Design review of a minibinder against a Musaceae dirigent protein

The target was a dirigent protein from Musaceae, possibly a single domain of it.

Target sequence: MTHLHFFFHEMYSGPNATGLVVAVPPGKNSSIDTFGALIVIDDMLREGPERSSKLIGRAQGLSAQASLDGTALLTAINFVFTEGEYNGSTVVILGKTVSSALTIEHTIVGGSGRFRMARGYTVSKVISWGGGCFLMEFDAYIIHH

Starting binder sequence: RRSYARAFAAFFMRGFLRRLLREGGDPDLRDVVANLDLDDEDDMERAMDKYFDDILDYLRRNQ

Computed backbone of the complex, before any changes:
């Protein structure tokens, strides 16, 4: 079992924002809380919580607001590694993202390269907000060949 | 209204603030609880910008 630890950096303001609401149903507000809303992200994965920390990959994915009460997204993210031992490999997570939780668990449903046929789970934690950046800490527990 | 930059950050912001108002917070967050308007996105962002560390600490104590 491989354990990876990294930080997920989302830019939420300014010209370099890394996530977008890309669709909502006709006549509905362009908000992540809208039932049927779709978002896409291309967020940075770094070794540390500082914005100057080494970039090791990207989290590229989408979520759908699939809950009628706006409290949970269905999230699919491809973690693409660009540095180190796992450069060129990917891990795919899928699962529910709950709006009022500090800790989120997602299922690893596959991967590529070194992570072919991967299974396992991730635990992520909200760490900080400010300066145009939203920060989460990830631990990935990966069973693979 | 900004149409970009509202992905996971916005989702967690809105969720945390709703939970705070539902639970009433603690004395350190009294001004936030008393004055926050969940229909005003600018108000929510200002609250997060000013009080995020206090909000996060509250949520951690009350998991």

No binding was measured; every structure and outcome here is a computer prediction.

The first mutant was F8D/M48W. Binder Phe8, in the first helix, sat among the target's Phe8, Ile41, Leu73, Thr75, Ile77, Thr97 and Phe134, while binder Met48, in the third helix, touched target Trp129. Against the starting design, the mutant lost heavily on predicted affinity. Trp48 still reached Trp129, but Asp8 gave up the largely nonpolar pocket and lay near the target's acidic Glu10 and Asp43. Lost packing and charge repulsion probably hurt, although the two changes were not separated.

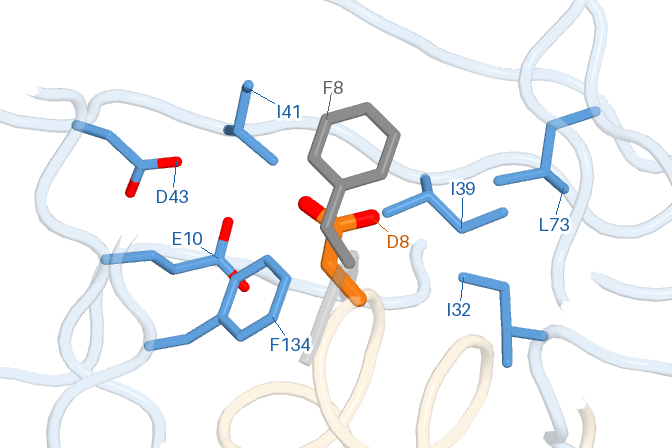
F8D with target residues including Glu10, Ile41, Asp43 and Phe134; close-ups show the old side chain in gray, the new in orange and the target's residues in blue. Each close-up shows one of several predicted models, with close polar atoms joined by dashes; a bond that most other predictions lack is treated as absent in the text.

Next came S3R/F11V. Binder Ser3, in the N-terminal loop, had no steady contact, whereas Phe11, in the first helix, touched target Ile32, Thr71 to Leu73 and Thr97 to Ser99. The pair improved predicted binding and became the current lead. Arg3 found no steady partner, Val11 kept Ile32, Leu73 and Ser99, and the binder's Ala7 gained a backbone hydrogen bond to target Glu10. The smaller side chain may have let the helix settle better, but neither change was tested alone.

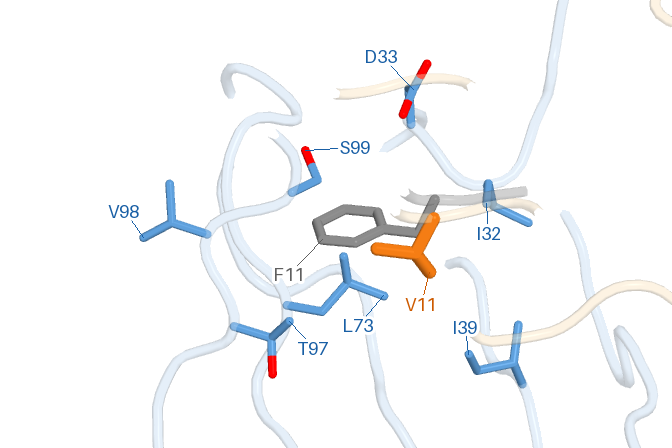
F11V with target Ile32, Leu73, Thr97, Val98 and Ser99.

F8Y added a hydroxyl to the binder ring that now packed against target Phe8, Ile39, Ile41, Thr75, Ile77 and Phe134. With this change, the binder was expected to bind worse than the current lead. Tyr8 hydrogen-bonded to target Thr97 and reached Met136, but left all three isoleucines, Thr75 and Phe134. One polar bond apparently could not repay that loss of nonpolar packing.

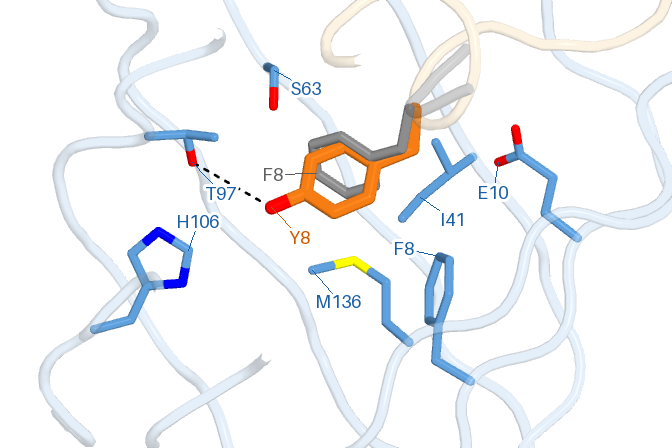
F8Y with target Phe8, Glu10, Ile41, Thr97 and Met136.

F16Y made the same substitution further along the first helix, where binder Phe16 rested on target Ser100, Leu102 and Val126. The modelled hold on the target stayed about the same. Tyr16 kept those partners and hydrogen-bonded to the backbone of target Ala101. This loop seemed to accommodate a hydroxyl, though the new bond may only have replaced one to water.

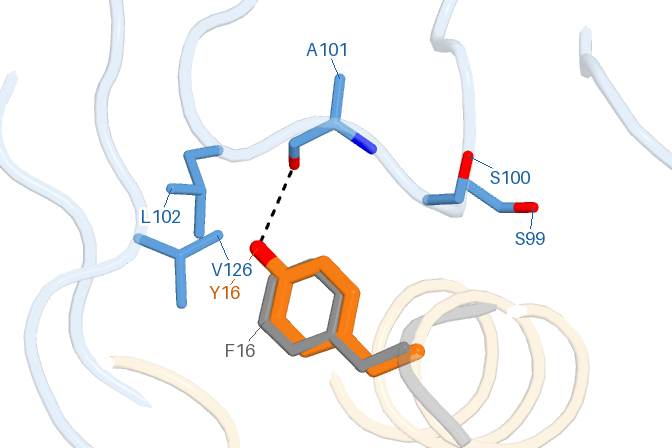
F16Y with target Ser100, Ala101, Leu102 and Val126.

R6Q removed a positive charge from the binder's N-terminal loop, where Arg6 lay against target Tyr12. The change was predicted to be neutral for binding relative to the current lead. Gln6 only grazed target Leu20, Val21 and Ile39, suggesting that the arginine's contact with Tyr12 had been worth little.

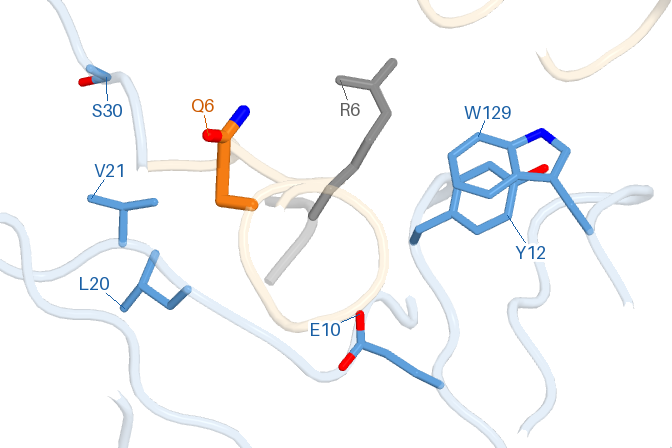
R6Q with target Tyr12, Leu20 and Val21.

R14F replaced an arginine in the binder's first helix that hydrogen-bonded to target Ser31, touched Ile32 and formed a salt bridge with Asp33. The mutant tied with the current lead on computed affinity. Phe14 lay against Ile32 and Asp33 without either polar bond. Salt bridges exposed to water often contribute little, and the ring's packing may have covered the loss.

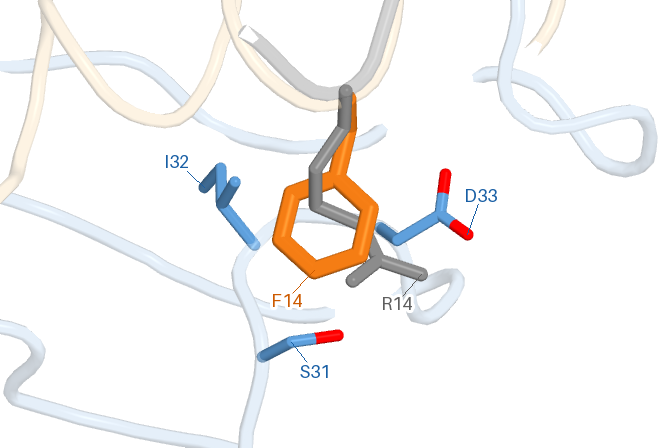
R14F with target Ser31, Ile32 and Asp33.

M48L altered the third-helix methionine whose only target partner was Trp129. It sharply weakened predicted binding. Leu48 still touched Trp129, while the binder lost Ala7's backbone bond to target Glu10 and Phe8's contact with target Phe134. The local contacts did not explain so large a drop. Flexible, unbranched methionine may have fitted where bulkier shapes could not, which would mean M48W could also have contributed to the first mutant's loss.

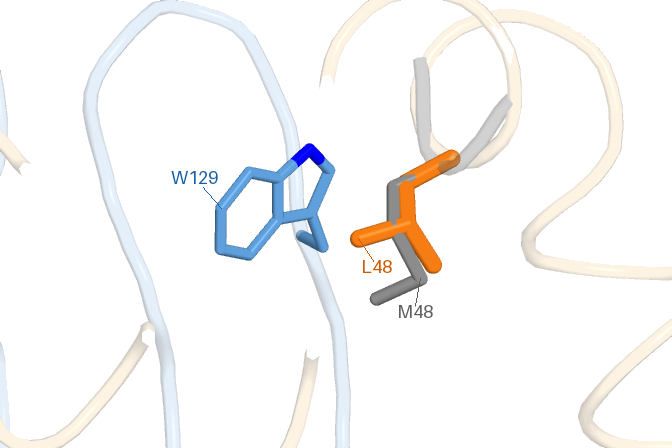
M48L with target Trp129.

Y4L/F16Y combined a change at binder Tyr4, a loop residue touching target Ser13 and Gly14, with the earlier one at Phe16, beside target Ser100, Leu102 and Val126. Given both, the binder was expected to bind no differently from the current lead. Leu4 had no steady contact, and Tyr16 again bonded to the target's Ala101 backbone, this time leaving Leu102. Since F16Y alone had also tied, Tyr4's contacts looked dispensable.

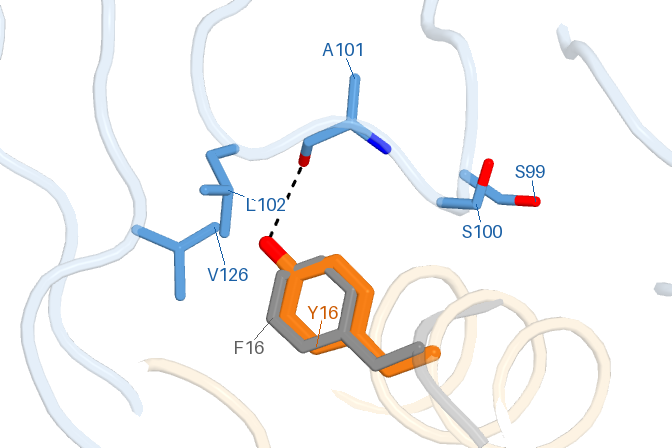
F16Y in the double mutant, with target Ser100, Ala101, Leu102 and Val126.

Y4R put a charged side chain in place of the same binder tyrosine, next to target Ser13 and Gly14. The predicted grip on the target held roughly steady. Arg4 made no lasting contact, while binder Asp49 gained a hydrogen bond to target Tyr12. That bond had appeared with F8Y too, so it was a poor guide to the outcome.

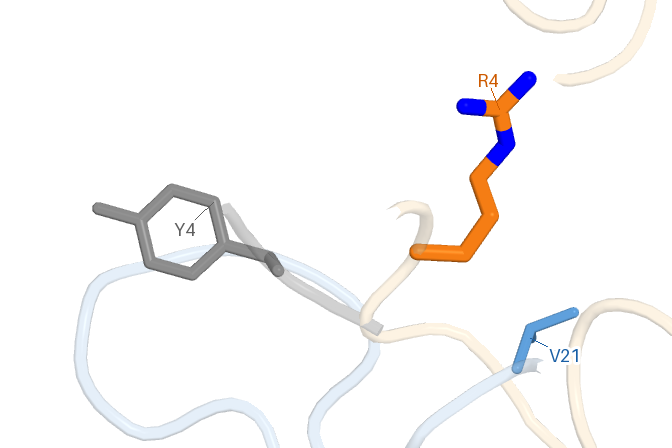
Y4R with target Val21, the old binder laid onto the new pose.

D39S removed a negative charge from a binder loop, where Asp39 just brushed target Asn29. Relative to the current lead, it was computed to be neutral for binding. Ser39 had no steady target contact, and the position probably lay too far out on the rim to matter.

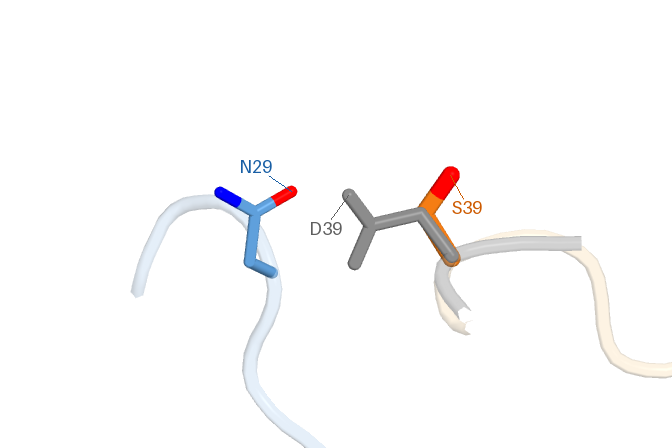
D39S with target Asn29.

V11Q placed a polar side chain where binder Val11 met target Ile32, Leu73 and Ser99. Against the current lead, this mutant lost on predicted affinity. Gln11 kept Ile32 and Leu73 but not Ser99, and the binder again lost Ala7's bond to target Glu10 and Phe8's contact with target Phe134. A longer side chain ending in an amide likely suited these greasy neighbors poorly and nudged the helix.

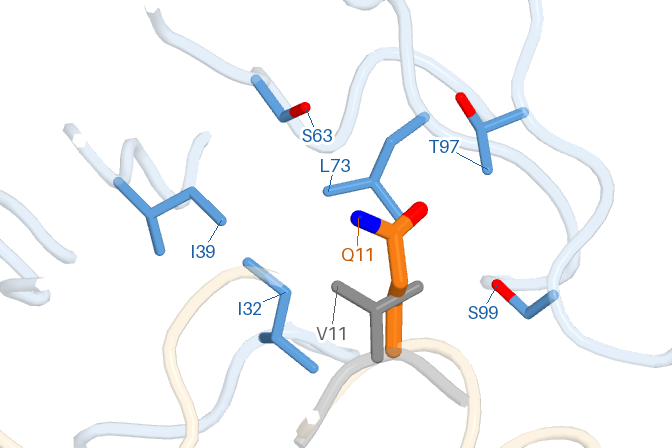
V11Q with target Ile32, Leu73 and Ser99.

A7G removed the methyl group just before the binder's first helix, where Ala7 touched target Gly19 and Ile39 and bonded through its backbone to Glu10. The change improved predicted binding, and this mutant became the current lead. Gly7 made only glancing contacts, but binder Arg6 traded its packing on target Tyr12 for a backbone-to-backbone hydrogen bond with it, and also bonded to the Gly14 backbone. Glycine's small size and flexibility may have let the loop lie more comfortably along the target.

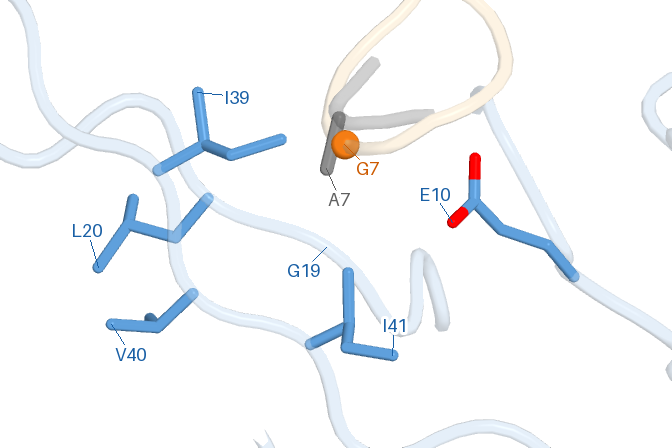
A7G with target Glu10, Gly19, Leu20, Ile39 and Ile41.

Y4L was then tried alone on the new lead, in which binder Tyr4 only skimmed target Tyr12. The binder was predicted to bind about as well as before. Leu4 skimmed the same residue, and binder Arg6 lost its bond to target Gly14 at no evident cost. Position 4 again seemed to contribute little.

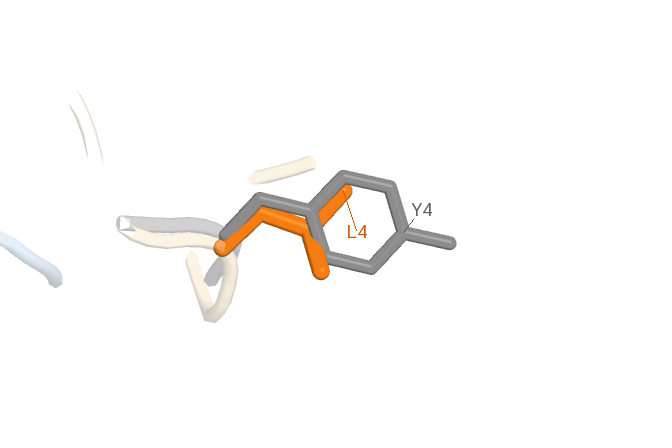
Y4L, with no target residue close enough to be drawn.

A5Q/R60L changed binder Ala5, a loop residue against target Tyr12 and Trp129, and Arg60, a third-helix residue on target Leu102. With both present, the modelled hold was essentially unchanged. Gln5 moved to target Ala17, and Leu60 stayed on Leu102. Binder Arg6 lost both its bonds to the target backbone while Gly7 gained one to target Glu10, so the loop appeared to have more than one workable arrangement.

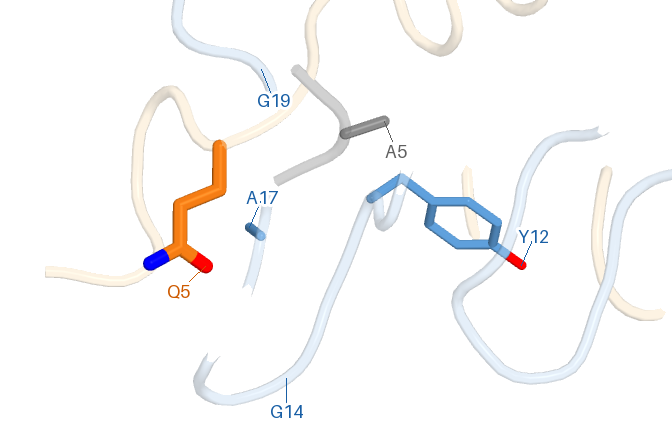
A5Q with target Tyr12, Gly14, Ala17 and Gly19, the old binder laid onto the new pose.

R3I/A10V enlarged the binder's nonpolar surface at Arg3, which had no steady partner, and at first-helix Ala10, which grazed target Ile32. The pair was likely neutral for binding relative to the current lead, by prediction. Ile3 brushed target Ser13 and Gly14, and Val10 packed more fully on Ile32. These edge contacts were perhaps too modest to register.

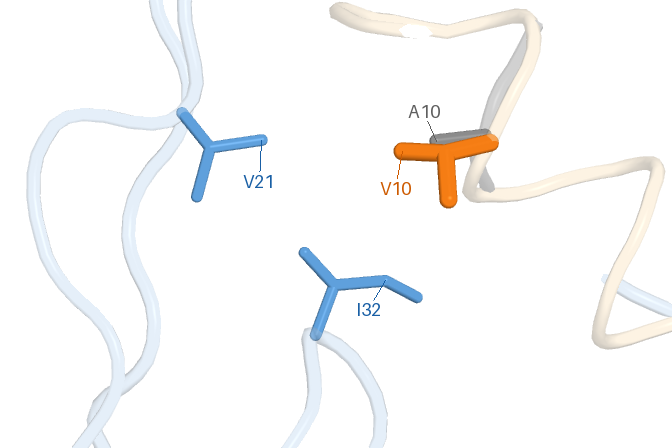
A10V with target Val21 and Ile32.

G15V/F52Q changed first-helix Gly15, which lightly touched target Ser99 and Ser100, and third-helix Phe52, which lay along the target strand from Val126 to Trp129. The mutant lost to the current lead by a wide margin in predicted affinity. Val15 pressed on both serines, while Gln52 bonded to the target's Trp129 backbone but left Val126 and Ile127. Binder Val11 also lost target Ser99. Crowding by the valine, loss of the aromatic ring, or both could have been responsible.

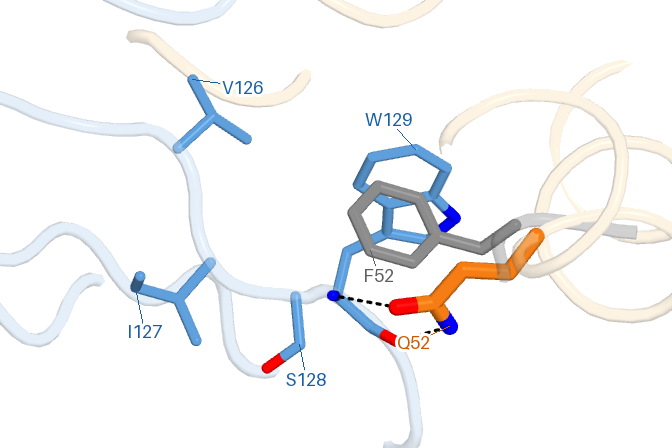
F52Q with target Val126, Ile127, Ser128 and Trp129.

The best design overall was the A7G mutant, which carried S3R/A7G/F11V. It was predicted to bind better than the starting design, with a confidently modelled interface.

Final binder sequence: RRRYARGFAAVFMRGFLRRLLREGGDPDLRDVVANLDLDDEDDMERAMDKYFDDILDYLRRNQ

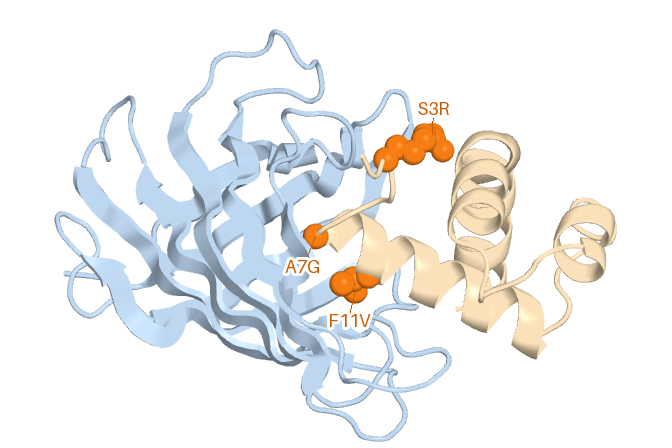
The whole final complex, with the target in pale blue, the binder in pale orange and the side chains that differ from the start as orange spheres.

The predictions favored a mostly nonpolar face laid across the target's strands. Binder position 8 did best as phenylalanine, in the pocket of target Phe8, Ile41, Thr75, Ile77 and Phe134. Binder Phe12, never varied, covered neighboring target residues including Ile104, Val126 and Met136. Position 11 favored a compact hydrophobic residue against target Ile32 and Leu73, though valine's gain came together with S3R. Position 7 favored glycine, and position 16 accepted either phenylalanine or tyrosine. Around target Trp129, the models supported keeping binder Met48 and, less certainly, Phe52.

The changes to avoid, by these predictions, were a hydroxyl or probably an acid at binder position 8, glutamine at 11, leucine at 48 and the G15V/F52Q pair. Positions 3 to 6, 10, 14, 39 and 60 tolerated the substitutions tried. Extra hydrogen bonds from new side chains brought no predicted gain, and the models favored preserving the nonpolar fit.